How can an antibody hold a largely helical surface that mixes aromatic and aliphatic side chains with charges of both signs? It must cover the greasy parts without leaving charged groups buried and unpaired. Here that surface belongs to a DUF4250 domain-containing protein from Candidatus Epulonipiscium sp. Every structure and outcome below is computed, not measured.

Target: MESARLLRMDPYIALSWINMKLRNEYDTLEALCEDLNVSMDEIADKMKNIGYVYGHKNNQFIGIETKE

Starting antibody Fv: VH: QVQLPESGPRLVKPSETLSLTCSVSGESVNSRKAYWTWIRQHPGKGLEWIGNIDFDRSTNYSPSLKTRLTISIDTSKNQFYLRLNSATAADTAVYYCARSGVSQEEGSPDVIRKVVWGQGTTVTVSS VL: DIVMTQSPLSLPVTPGEPASISCRSSQSYEEDPDLNIVDWYLQKPGQSPQLLIYLSSVRASGVPDRFSGSGSGTYFTLKISRVEAEDVGVYYCMQKLDNVGTFGQGTKVEIK

In silico complex, binder last:
Amino acid sequence: MESARLLRMDPYIALSWINMKLRNEYDTLEALCEDLNVSMDEIADKMKNIGYVYGHKNNQFIGIETKE
Amino acid sequence: QVQLPESGPRLVKPSETLSLTCSVSGESVNSRKAYWTWIRQHPGKGLEWIGNIDFDRSTNYSPSLKTRLTISIDTSKNQFYLRLNSATAADTAVYYCARSGVSQEEGSPDVIRKVVWGQGTTVTVSS
Amino acid sequence: DIVMTQSPLSLPVTPGEPASISCRSSQSYEEDPDLNIVDWYLQKPGQSPQLLIYLSSVRASGVPDRFSGSGSGTYFTLKISRVEAEDVGVYYCMQKLDNVGTFGQGTKVEIK
Repeated sequence: MESARLLRMDPYIALSWINMKLRNEYDTLEALCEDLNVSMDEIADKMKNIGYVYGHKNNQFIGIETKE
Repeated sequence: QVQLPESGPRLVKPSETLSLTCSVSGESVNSRKAYWTWIRQHPGKGLEWIGNIDFDRSTNYSPSLKTRLTISIDTSKNQFYLRLNSATAADTAVYYCARSGVSQEEGSPDVIRKVVWGQGTTVTVSS
Repeated sequence: DIVMTQSPLSLPVTPGEPASISCRSSQSYEEDPDLNIVDWYLQKPGQSPQLLIYLSSVRASGVPDRFSGSGSGTYFTLKISRVEAEDVGVYYCMQKLDNVGTFGQGTKVEIK
């Protein structure tokens, strides 16, 4: 399943890749996830686990200021 | 700037445990922005990825080394470690620690890859 | 496990000429080409490796634009449009799958 590879990807590689695609090819996270047939909630959870959340204004995952 | 000097014994006897330390400066080992990684390079050969650890102590290990390998963090010393049990001559290599992750400058939407390597330390496994 | 196979293993070059290095992943899945991602590293003589290209085609900070990466699926290429003497060293491709990394064997680039 192609969508499963994104969820299995190293989370920092996935973060970098997703932000590149959002910057260059997709207007929203929803559009990217629909095209890849992957759950938007699962992607958001994967990114949140490393301290990143989707920012609608920038169409990018952005870092949360987080203490240990 | 992040720096990652490696240290540990230069000579390890066969069957003993190979133990190395990576001392991290310029960033906390508890950073959510990176994996803390070990890589080695055998004499006259290429790079071999060993494994990594994150802030949550989650580890990923090379399948070929997994049964002998432990990577750990000490937050109080801002260090992470490599332990490789039952060393053999095949473990002779230059060992690098590395930061493999991302960075984001303030005021920029871009998240970029940021990989920083230590200078490497040579370990010889020999009688 | 994946195996990353580089070609050529040795690449003698003339300064000013183009150079090309290929990297093939042993994984033959029919996956979205955009999701098969390699990084490229350069290890100059006597130095630690440095990231050169990530996400298959994005130049790392400070990397000259004569370096370019491309590829999809299982086949990836690093190109140097005009080789300079400072480009000598060993080039490695690297891929992570299931959070496990694998380097290629390396391609030694040296001046003829």

Numbering runs sequentially along each chain. Binder residues are marked heavy or light, and all others are the target's. Each trial alters the incumbent, the best design so far.

Problem. Does heavy A34S, in CDR-H1, make a better binder?

Solution. No, predicted binding is about the same. The alanine's backbone hydrogen-bonds to Tyr12, whereas serine only grazes it. Heavy Tyr35 gains a hydrogen bond to Asp10, perhaps compensating. The starting design stays.

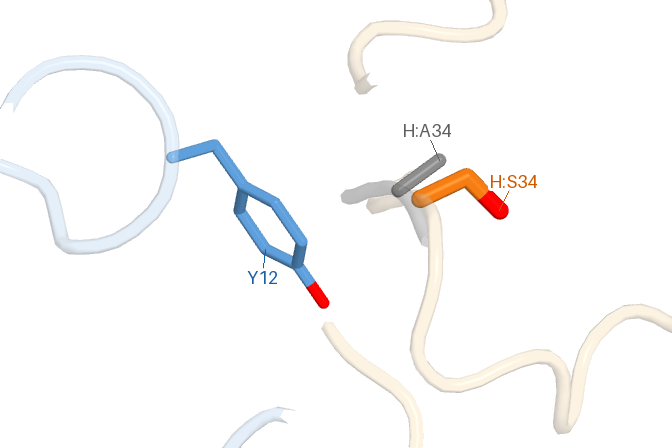
Heavy A34S beside Tyr12, with the old side chain gray, the new one orange and target residues blue. Here and below, any dashes link polar atoms that lie close in one sampled model; the text follows the consensus of the predictions, so the two can differ.

Problem. Evaluate heavy V102M with heavy V111E, both in CDR-H3.

Solution. The pair probably underperforms the incumbent. The valines pack against Tyr12 and Leu15 respectively, and the variant cannot be placed reliably. Extra length or charge may suit this nonpolar patch poorly.

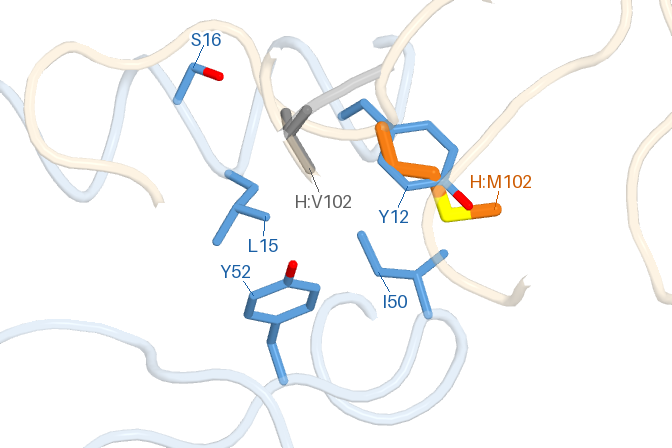
Heavy V102M, overlaid on the earlier pose, with Tyr12, Leu15 and Tyr52.

Problem. Is heavy K33P with light D32N stronger or weaker than the incumbent?

Solution. Weaker, by prediction. The CDR-H1 lysine skims Tyr12 and Tyr52, and the CDR-L1 aspartate rests against Glu2. No trustworthy pose emerges. Proline might distort its loop, but either substitution could be responsible.

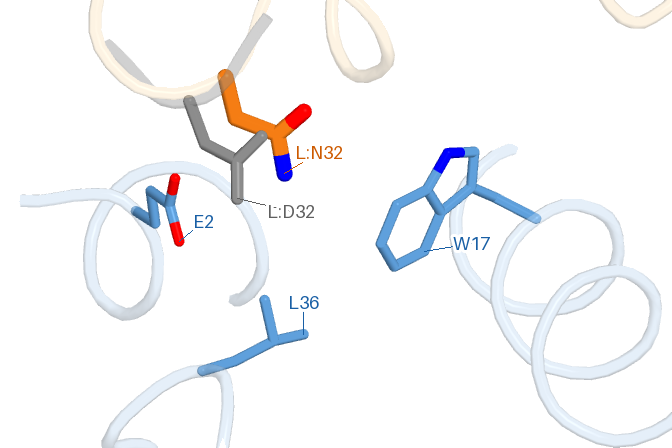
Light D32N with Glu2, Trp17 and Leu36.

Problem. Were the binder to carry heavy R113Y and light D34E, how would it fare?

Solution. Likely far better, and this becomes the incumbent. In CDR-H3, arginine barely reaches Ile13 and Ser16, while tyrosine packs against Tyr12 and Ile13, plausibly a better match for their nonpolar surfaces. In CDR-L1, glutamate keeps the Lys21 salt bridge, gives up the Trp17 contacts and escapes a close approach to negative Glu25. The trial cannot divide the credit.

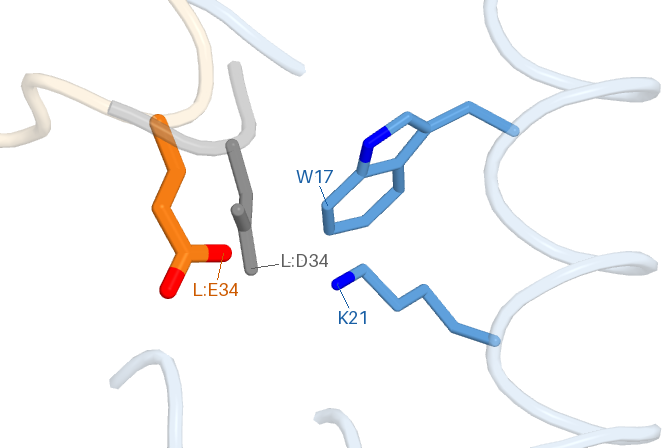
Light D34E with Trp17 and Lys21.

Problem. Determine whether binding rises after light I37L, in CDR-L1.

Solution. No, predicted binding stays flat, so the incumbent stands. Both isomers pack against Met9, suggesting that either aliphatic shape serves.

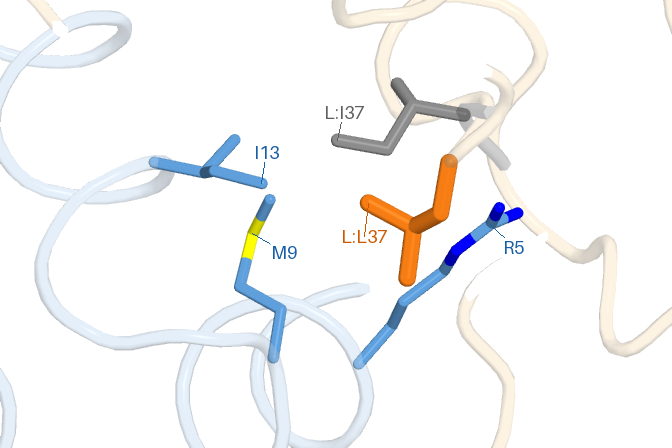
Light I37L with Arg5, Met9 and Ile13.

Problem. Suppose someone swaps in light L35V and light N99V. Is that an upgrade?

Solution. No, the prediction is a wash, and neither is kept. The CDR-L1 leucine touches Arg5, Leu6, Met9 and Trp17, while the shorter valine packs only against Ala4. Light position 99, in CDR-L3, remains peripheral. The Lys21 salt bridge also disappears, and the contacts do not explain why these losses cost so little.

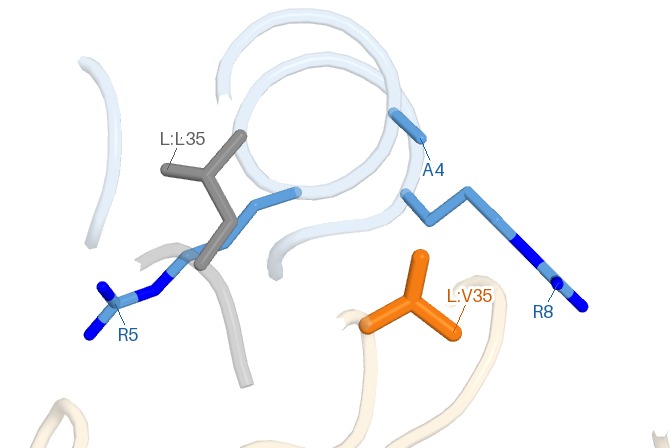
Light L35V with Ala4, Arg5 and Arg8, the old binder overlaid on the new pose.

Problem. Do light D32Y and light E34G, both in CDR-L1, make a better binder?

Solution. No, the modelled result is level, and the incumbent stays. Tyrosine packs against Trp17 and Leu36, where aspartate hardly touched the target. Glycine forfeits the Lys21 salt bridge but hydrogen-bonds to Trp17 through its backbone. Gains and losses may cancel.

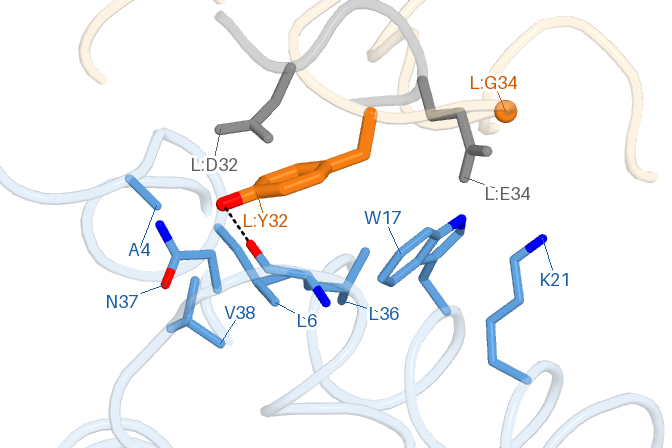
Light D32Y and E34G with Trp17, Lys21 and Leu36.

Problem. Evaluate heavy R32P with heavy G101E against the incumbent.

Solution. It probably underperforms by a wide margin, and its pose is uncertain. The CDR-H1 arginine makes a backbone hydrogen bond to Tyr12, and the CDR-H3 glycine lies just beside that residue. Proline restricts the backbone and glutamate adds bulk and charge, so either might disturb the fit.

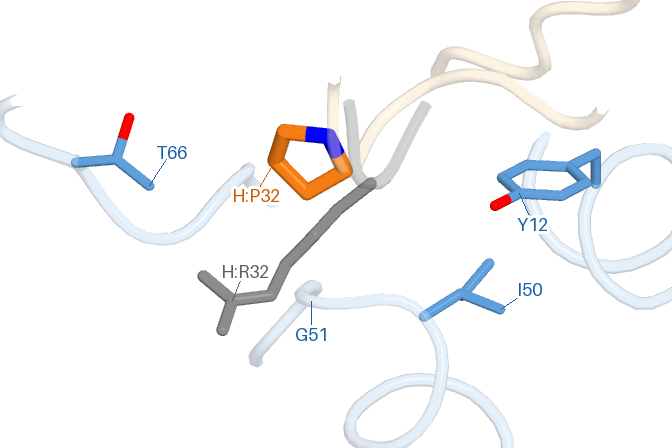
Heavy R32P, overlaid on the earlier pose, with Tyr12 and Ile50.

Problem. Which better describes heavy Y113I, stronger or weaker?

Solution. A weaker predicted binder. Isoleucine still meets Tyr12 and Ile13 and adds Ser16, though light Leu55 loses Ile13. Touching more residues apparently does not replace tyrosine's flat ring or its hydroxyl.

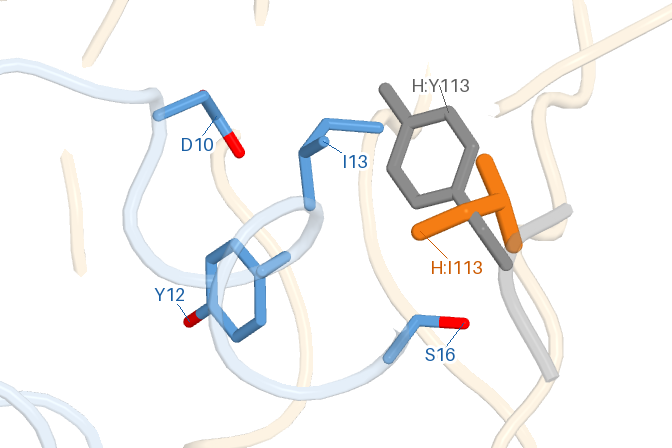
Heavy Y113I with Tyr12, Ile13 and Ser16.

Problem. How would the binder fare with heavy A34M and light N99I?

Solution. Likely far worse, with no dependable pose. The alanine's backbone bonds to Tyr12, while the asparagine only brushes the stretch from Arg8 to Pro11. Since serine and valine were tolerated at these respective positions, greater bulk at either is a possible cause.

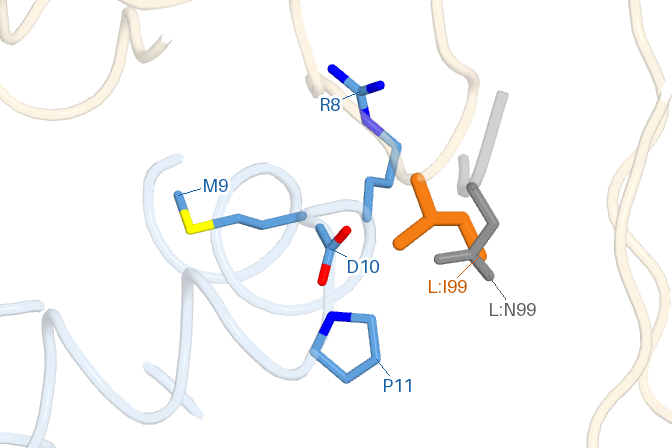
Light N99I with Arg8, Met9, Asp10 and Pro11.

Problem. Determine whether binding rises after heavy Y113M.

Solution. No, it is predicted to fall. Methionine retains Tyr12 but loses Ile13, as does light Leu55. Together with the isoleucine result, this suggests that hydrophobicity alone is insufficient here.

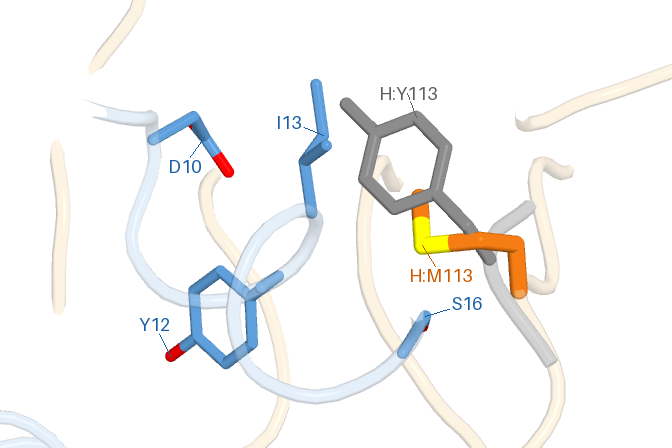
Heavy Y113M with Tyr12, Ile13 and Ser16.

Problem. Suppose light L97D goes into CDR-L3. Is that an upgrade?

Solution. Yes, a large predicted upgrade, and the new incumbent. Leucine packs against Arg8, whereas aspartate merely grazes Arg5. Elsewhere, heavy Arg32 gains Ile50, heavy Phe55 gains Asn49, and light Ile37 trades Met9 for Trp17. The aspartate forms no salt bridge, so its own contacts do not explain the gain, but negative charge near two arginines plausibly helps.

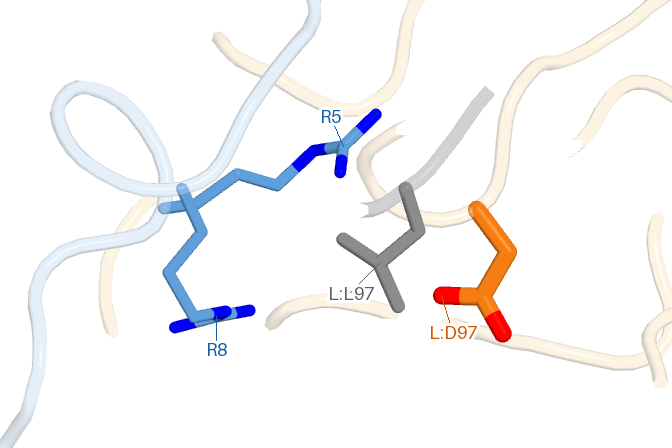
Light L97D with Arg5 and Arg8.

Problem. Do heavy Y113F and light Y54L make a better binder?

Solution. No, a far worse one in the prediction. Phenylalanine preserves the packing on Tyr12 and Ile13 and adds a backbone hydrogen bond to Ser16. Light position 54, in the framework, only skims Ser16 either way. Light Lys96 and Asp98 each lose a contact with Asp10. The missing hydroxyl or the altered framework could be to blame.

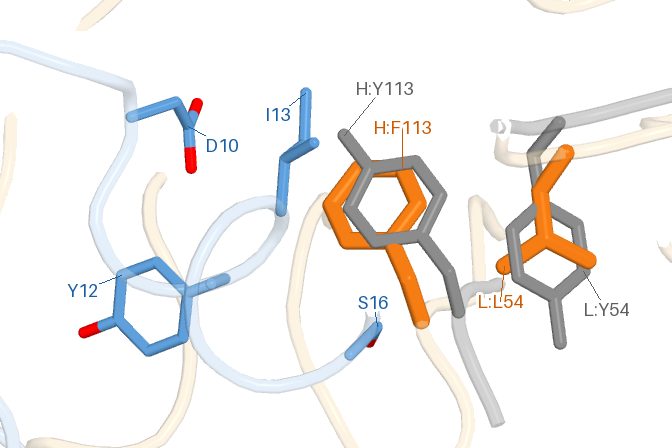
Heavy Y113F and light Y54L with Asp10, Tyr12, Ile13 and Ser16.

Problem. Evaluate heavy K33R with light L55Y.

Solution. This probably falls far short of the incumbent. Arginine, like lysine, barely meets Tyr12 and Tyr52. In CDR-L2, leucine lies against Ser16, Trp17 and Met20, while tyrosine exchanges Ser16 for Met9 and Ile13 and hydrogen-bonds to Trp17. Heavy-chain packing on Asn49 and Ile50 disappears, so the larger ring may shift the antibody, although it is not tested alone.

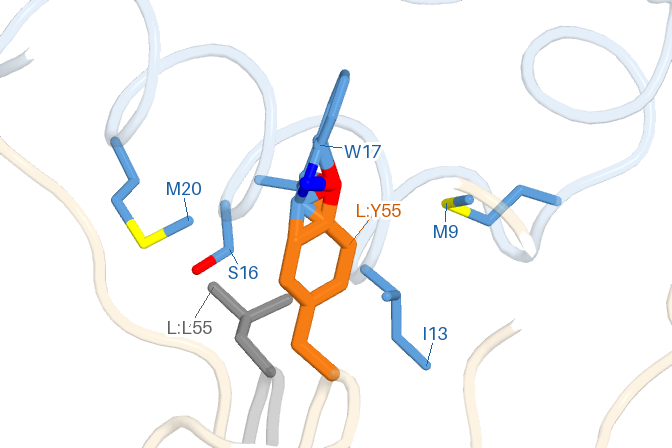
Light L55Y with Met9, Ile13, Ser16, Trp17 and Met20.

Problem. Is heavy R32Q with light Y29L stronger or weaker?

Solution. Much weaker, as modelled. Glutamine preserves the arginine's contacts with Tyr12 and Ile50, but the CDR-L1 leucine loses the tyrosine's packing against Arg5. Aromatic rings pair well with arginine, making that loss a suspect, though the heavy chain's lost charge could also matter.

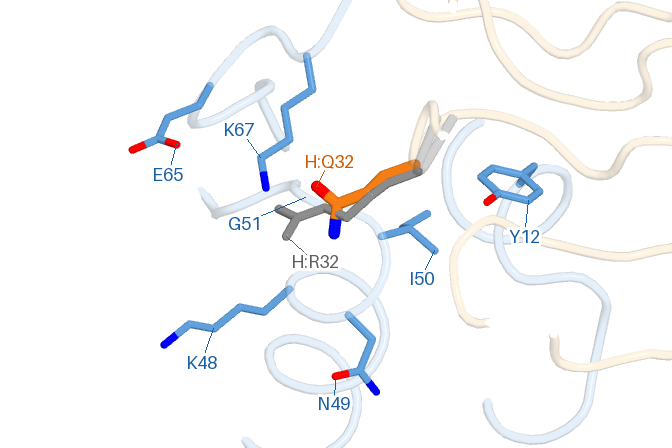
Heavy R32Q with Tyr12, Asn49 and Ile50.

Problem. Were CDR-H3 to carry heavy G101Y and heavy P109D, how would it fare?

Solution. Likely far worse. Tyrosine finds no stable contact where glycine grazed Tyr12. Aspartate packs and hydrogen-bonds with Asn58, which proline scarcely reached, while light Asp98 loses its backbone bond to Asp10. Replacing glycine and proline may cost the loop its preferred shape.

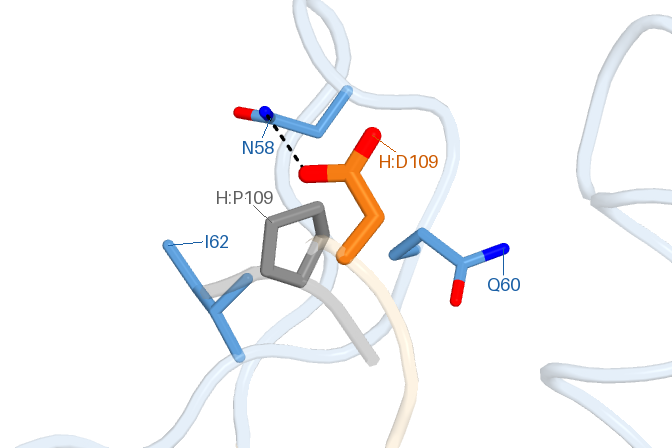
Heavy P109D with Asn58, Gln60 and Ile62.

Problem. Determine whether binding rises after light K96F, in CDR-L3.

Solution. No, predicted binding falls sharply. Phenylalanine still touches Asp10 but loses the lysine's salt bridge to it and the backbone hydrogen bond to Arg5. Light Asp98 also loses its salt bridges to Arg5 and Arg8, although light Asp97 gains one with Arg8. The lysine appears to organize this charged network.

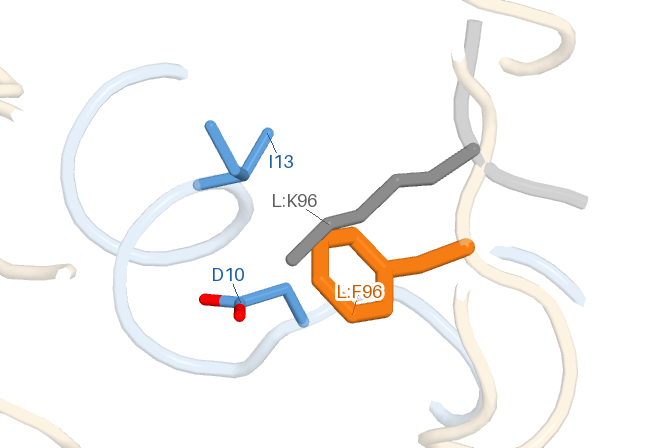
Light K96F with Asp10 and Ile13.

The best design overall carries heavy R113Y, light D34E and light L97D. It is predicted to bind far better than the start, with a confidently modelled interface.

Final design: VH: QVQLPESGPRLVKPSETLSLTCSVSGESVNSRKAYWTWIRQHPGKGLEWIGNIDFDRSTNYSPSLKTRLTISIDTSKNQFYLRLNSATAADTAVYYCARSGVSQEEGSPDVIYKVVWGQGTTVTVSS VL: DIVMTQSPLSLPVTPGEPASISCRSSQSYEEDPELNIVDWYLQKPGQSPQLLIYLSSVRASGVPDRFSGSGSGTYFTLKISRVEAEDVGVYYCMQKDDNVGTFGQGTKVEIK

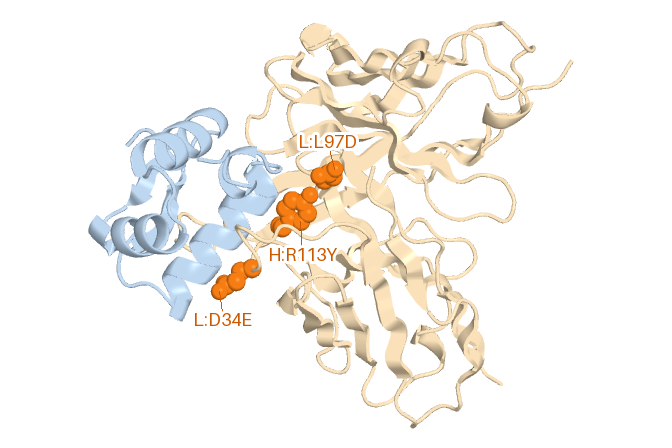
The final complex, target pale blue and binder pale orange, with side chains that differ from the start as orange spheres.

For this target, the predictions favor tyrosine at heavy 113 against Tyr12 and Ile13, flanked by compact nonpolar side chains at heavy 102 and 111 near Leu15 and Tyr52. Heavy 32 and 34 hold Tyr12 through their backbones, heavy Tyr35 covers Asp10 to Tyr12, and aliphatic residues at light 35, 37 and 55 cover Trp17.

Around that core, they favor complementary charge: lysine at light 96 for Asp10, and aspartates at light 97 and 98 near Arg5 and Arg8, with light Tyr29 against Arg5. Heavy Asp110 pairs with Arg23, and light Glu34 with Lys21, though the latter bridge seems expendable.

The clearest things to avoid are isoleucine or methionine at heavy 113 and replacing the charge at light 96 with a ring. Paired substitutions also counsel caution, less conclusively, about prolines in CDR-H1, bulk at heavy 34, heavy 101 or light 55, and charge at heavy 111.